# Side-chain requirements of a minibinder against a GreA/GreB domain protein

The target is a transcription elongation factor GreA/GreB C-terminal domain-containing protein.

Target sequence: MKYGSIILEKKEFVTLKRLLNLSGNYKDALRKNSVLRLQNELETAIVTNEEEMPEDVIRFNSEVTIVSNDGWENSFQLVSPTESNFSNKKLSVLTPMGLAVMGYAQGDTIDWEFPGGVKSLTVKEVKRKKTESNLI

Starting binder sequence: NMSEGERKAQIERNLYAYSLFWLKLFFPDDLTEEEMEKLSRLLAKIMLKKGISGPSDAFRYLFDLTNNPEKFMKVVEIVRQ

Predicted starting complex, target first:
Amino acid sequence: MKYGSIILEKKEFVTLKRLLNLSGNYKDALRKNSVLRLQNELETAIVTNEEEMPEDVIRFNSEVTIVSNDGWENSFQLVSPTESNFSNKKLSVLTPMGLAVMGYAQGDTIDWEFPGGVKSLTVKEVKRKKTESNLI
Amino acid sequence: NMSEGERKAQIERNLYAYSLFWLKLFFPDDLTEEEMEKLSRLLAKIMLKKGISGPSDAFRYLFDLTNNPEKFMKVVEIVRQ
């Protein structure tokens, strides 16, 4: 990991913890295990203010490209659950993929157990998308 | 010892599992569990007809399909009826 742990902006950290508490009892093992993984990572997360947030760290509204070691890739915008929309490639932070990448940096690798073997997923690119409400 | 029919059935079951995993990974809030299961059964049949049998080729197909919103929506609408 580039920074030694996941990094979260302080307000996003509070929001994420609240979302995880409200996500409750998932029956699906993939999502349940993804929630537990992120909960453990939050115990050692670097929590900082907006001014100190690195530009290459995945946050709410980040545009993210991941690539597998066997050559497929996927691009999406990481969003809150209420903004999820697969037609516009808006992926909820509470999906297994969203839970796995939150707070990771560009260049980081995440090992994940896929059917047929473990895959190494690399964060190829992270871009922050400015909200339209704040554009002048 | 396995017949050709048994081999194809096992390949189809594996393709179903790959499809279901992919949908749960990326679309668990966009599709119901029933929709994911129906779609995975359909995608397994499509991939089998295309000669796809292993996980790398299956995930490549699934990526290409789901990265094309118009094509993916057509397949989703089949199972939503």

All structures and outcomes here are computed predictions, not laboratory measurements.

## Helix 1 at positions 21 and 24

The first step substitutes F to K at position 21 of the binder. Its predicted effect is to reduce binding relative to the reference, the best design so far and at this point the starting sequence. F21 rests against target residues L30, F114 and P115, whereas the lysine variant cannot be placed with confidence. A charged side chain probably suits this nonpolar patch poorly.

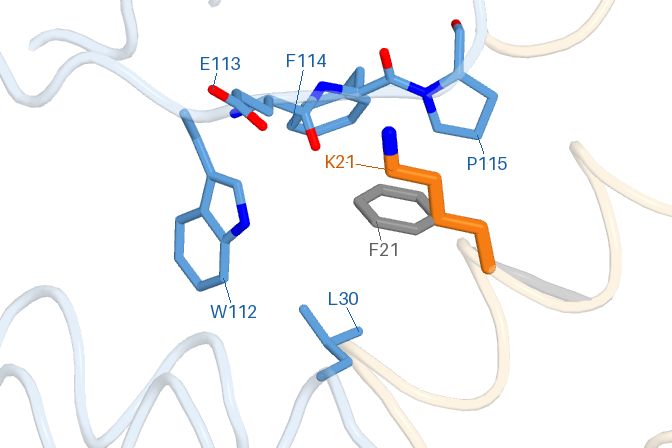
F to K at position 21, laid onto the earlier design's pose, with the old side chain gray, the new one orange and target residues including L30, F114 and P115 blue. Here and below, any dashes link polar atoms that lie close in one sampled model; the text goes by what most predictions agree on, which may be fewer bonds.

Substituting K to W at position 24 is predicted to reduce affinity sharply. The lysine lies against target D28 and forms a salt bridge with it. Tryptophan yields no reliable bound structure, plausibly because it adds bulk while removing the complementary charge.

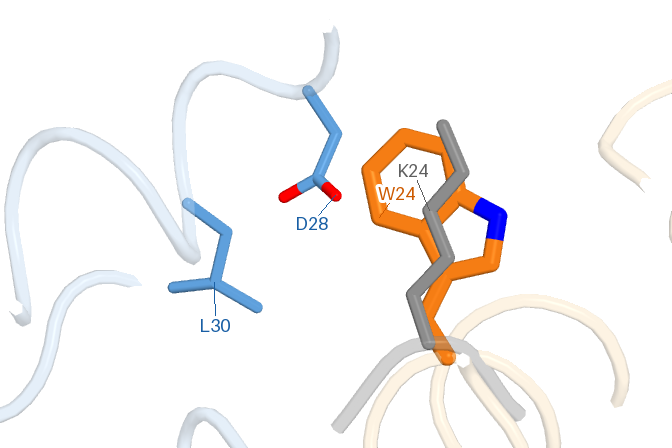
K to W at position 24, beside target D28 and L30.

The binder bearing K to Y at position 24 falls far below the reference in predicted binding. Its placement is also uncertain. Tyrosine offers a hydroxyl, but a neutral aromatic residue seems a poor replacement for the ion pair with target D28.

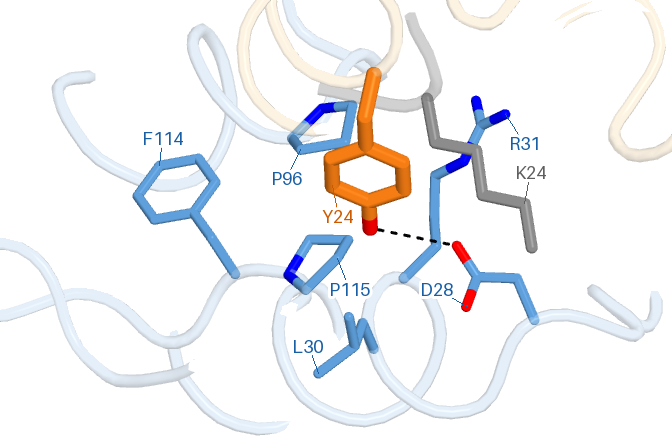
K to Y at position 24, with target residues including D28, L30 and R31.

## Helix 3 beside target K89

After N to Y at position 67, the computed affinity is about the same. The asparagine hydrogen bonds to target K89, and the tyrosine instead lies against that residue. One interaction may compensate for the other, and the reference keeps N67.

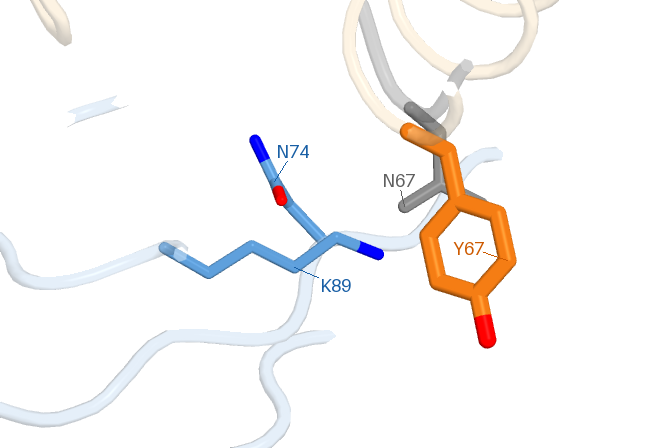
N to Y at position 67, near target N74 and K89.

## The end of helix 1 and the adjoining loop

With L to E at position 25, the modelled strength of binding shrinks greatly. L25 nestles among target P96, M97, W112 and F114, and no dependable pose emerges for the glutamate variant. The likely cost is that of taking a carboxylate out of water and surrounding it with hydrophobic groups.

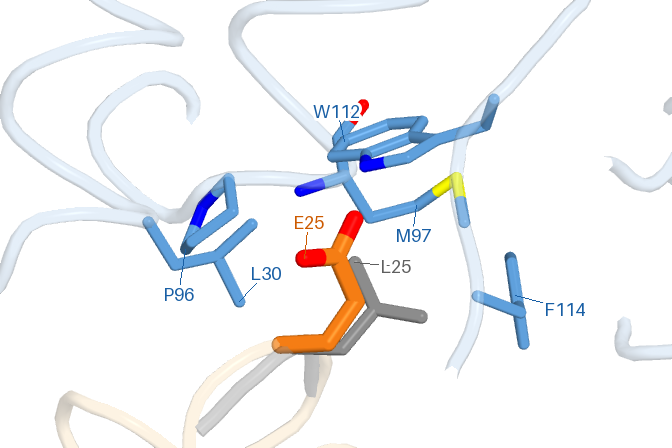
L to E at position 25, laid onto the earlier design's pose among target P96, M97, W112 and F114.

For D to G at position 30, the modelled interface is likely worse than that of the reference. This loop aspartate touches target F86, while the glycine variant has no well-defined placement. Glycine removes the side chain and may also leave the loop too flexible.

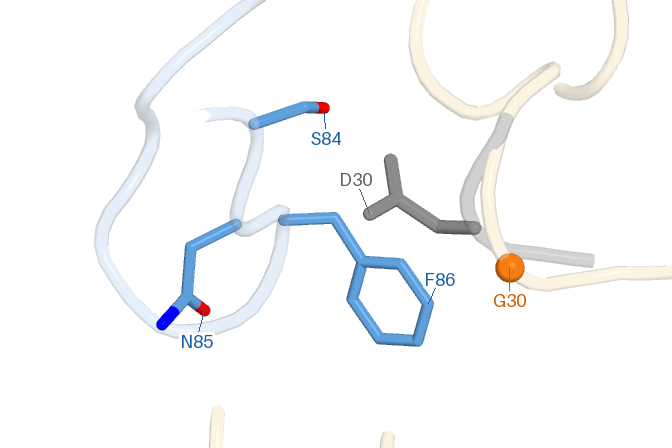
D to G at position 30, beside target S84, N85 and F86.

The predicted effect of D to E at position 30 is to improve binding. Glutamate keeps the contact with target F86 and adds a hydrogen bond to target S84. Since the charge is unchanged, the benefit probably comes from the reach of one extra methylene group. This variant becomes the reference.

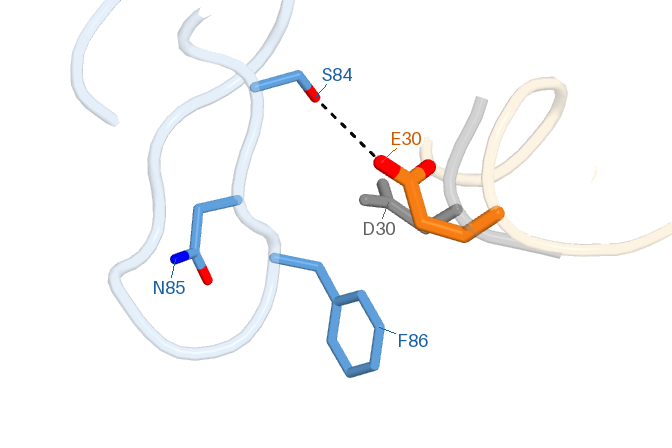
D to E at position 30, beside target S84, N85 and F86.

Compared with this reference, K to R at position 24 is predicted to reduce affinity. Arginine retains both the packing and the salt bridge with target D28, although elsewhere binder F59 loses contact with target W72. The local contacts do not explain the decline, but positive charge alone appears insufficient here.

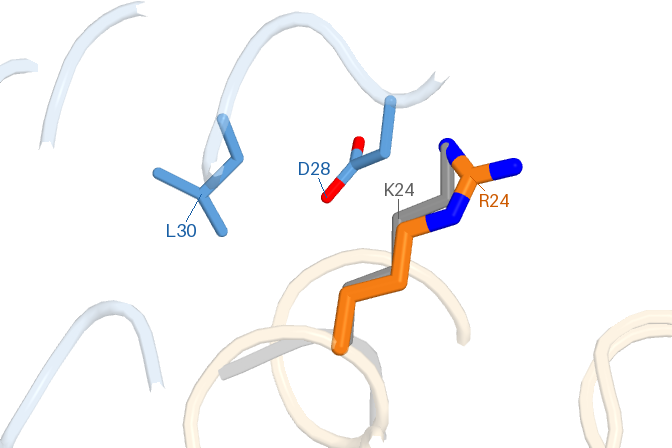
K to R at position 24, beside target D28 and L30.

## The aromatic residues of helices 1 and 3

The binder bearing F to Y at position 59, in helix 3, is predicted to outperform the reference. The phenylalanine contacts target W72 and F114. Tyrosine contacts target F114 and K119 and hydrogen bonds to the backbone of target P115. Its hydroxyl plausibly supplies a polar anchor while the ring continues to pack. Y59 is carried forward with E30.

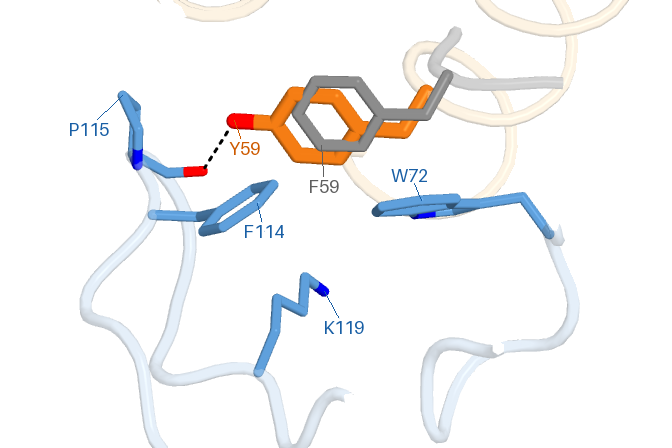
F to Y at position 59, among target W72, F114, P115 and K119.

After F to A at position 26, the expected affinity is much lower. F26 extends from helix 1 to target N74, L91 and M97, and the alanine variant gives no trustworthy complex. A methyl group presumably leaves much of this largely hydrophobic site empty.

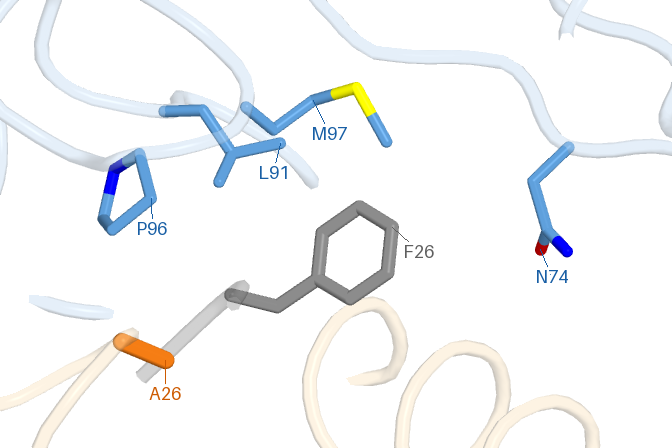
F to A at position 26, with target N74, L91, P96 and M97.

For F to A at position 63, in helix 3, the predicted strength of binding grows. The phenylalanine touches target W72, E73 and N74, whereas alanine reaches only W72. However, binder F26 now meets target F76, binder Y59 meets target W72, and binder N67 hydrogen bonds to the backbone of target S75. Binder K24 stops packing against target D28 but keeps its salt bridge.

The large ring may have prevented its neighbours from settling onto the target, so a residue can make contacts and still be a liability. A63 joins E30 and Y59 in the reference.

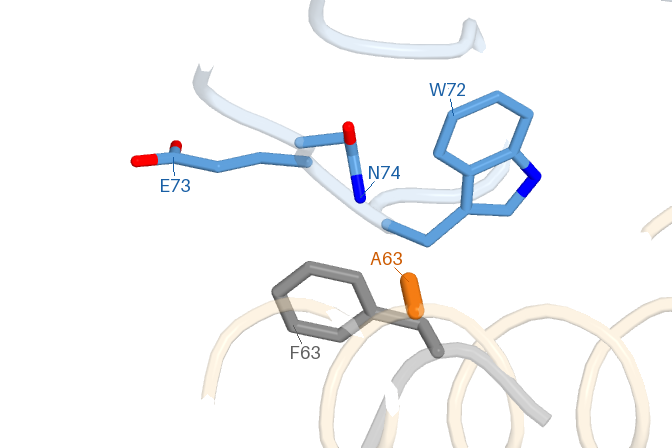
F to A at position 63, facing target W72, E73 and N74.

## Helix 4 against target F86

With F to P at position 72, the computed interface is likely worse than that of the reference. Both side chains touch target F86, but target K89 loses its hydrogen bond with the backbone of binder N67 and its contact with binder P69. Binder K24 regains its packing against target D28. Proline lacks the amide hydrogen used in helical bonding and may distort helix 4, displacing nearby residues.

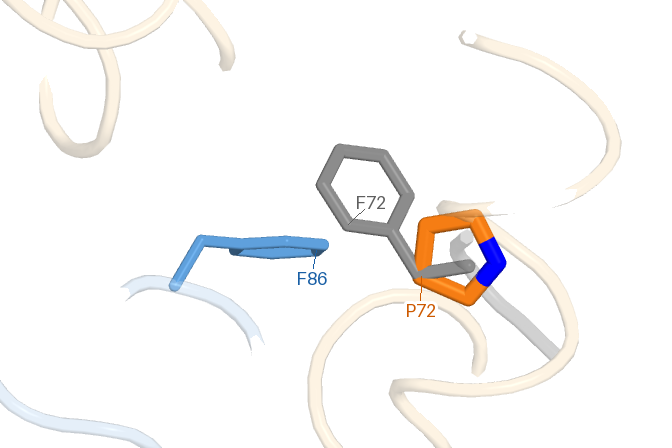
F to P at position 72, against target F86.

## The hydrophobic face of helix 1

What F to I at position 21 does to predicted binding is reduce it. Isoleucine still meets target L30 and P115 but no longer reaches target F114, and the backbone of binder N67 loses its hydrogen bond to target K89. Together with the lysine result, this suggests that the site needs the size or flat shape of the ring as well as its hydrophobicity.

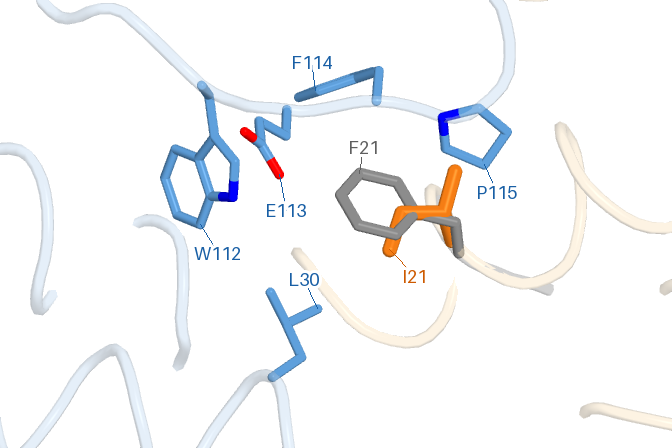
F to I at position 21, with target residues including L30, F114 and P115.

Substituting L to V at position 25 is predicted to leave affinity roughly intact. Valine keeps the contacts with target M97 and W112 and the main-chain hydrogen bond to M97, while giving up target L30, P96 and F114. Given the glutamate result, nonpolar character seems to matter more here than length. The reference retains L25.

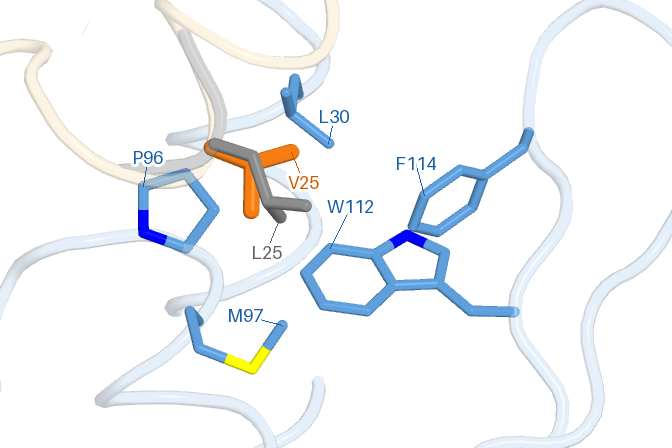
L to V at position 25, among target L30, P96, M97, W112 and F114.

## The polar residues of helix 3

The binder bearing R to V at position 60 performs like the reference in the predictions. Valine gives up the arginine's hydrogen bond to the backbone of target D70 but still lies against target W72, and binder K24 recovers its packing with target D28. That hydrogen bond therefore appears dispensable, although the substitution is not carried forward.

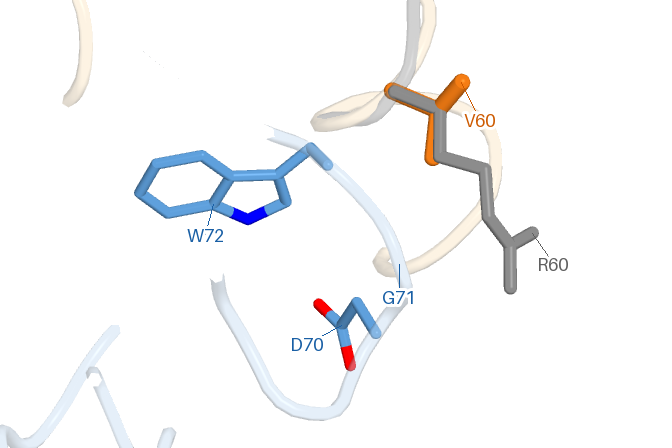
R to V at position 60, near target D70, G71 and W72.

For N to Y at position 67, now on the reference carrying E30, Y59 and A63, predicted binding is likely unchanged. Here the asparagine hydrogen bonds to target N74 and K89 and to the backbone of target E73 and S75, and also leans on N74. Tyrosine keeps only a hydrogen bond from its own backbone to K89, and packs against that lysine.

Elsewhere, binder F26 loses target F76, while binder K24 again packs against target D28. The contacts do not readily explain why so much hydrogen bonding can be spared. N67 stays in the reference.

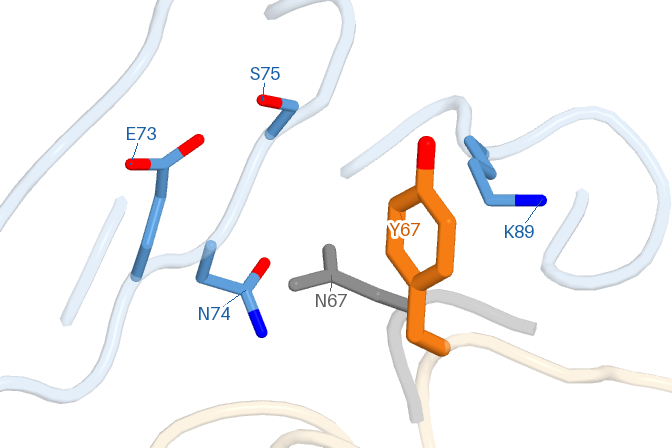
N to Y at position 67, with target E73, N74, S75 and K89.

## The interface as a whole

The best design overall combines D to E at position 30, F to Y at position 59 and F to A at position 63. It is predicted to bind far better than the starting design, and its interface is modelled with confidence.

Final binder sequence: NMSEGERKAQIERNLYAYSLFWLKLFFPDELTEEEMEKLSRLLAKIMLKKGISGPSDAYRYLADLTNNPEKFMKVVEIVRQ

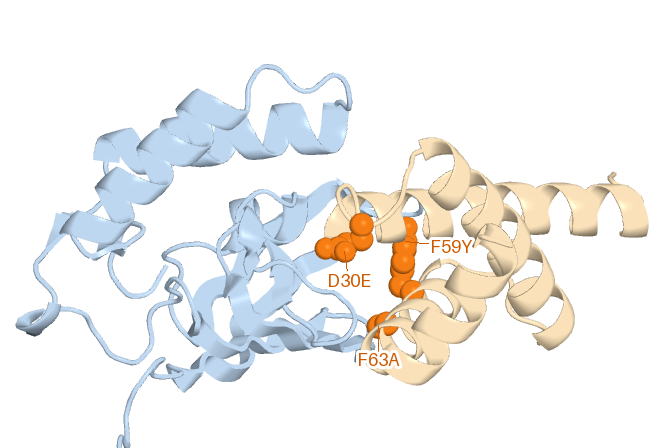
The whole final complex, with the target pale blue, the binder pale orange and the side chains that differ from the start as orange spheres.

The predictions favor a binder whose helix 1 presents a hydrophobic face to target L30, L91, M97, W112 and F114. This means phenylalanine at positions 21 and 26 and leucine or valine at 25, flanked by lysine at 24 opposite target D28. In the loop, glutamate at 30 reaches target S84 and F86, and phenylalanine at 72 meets F86 from helix 4. Helix 3 fares best with tyrosine at 59, bonding to the backbone of target P115, and a small side chain at 63, while it tolerates valine at 60 and tyrosine at 67.

The same predictions argue against charge at binder positions 21 and 25, smaller side chains at 21 and 26, aromatic residues or arginine at 24, glycine at 30, a bulky ring at 63 and proline at 72.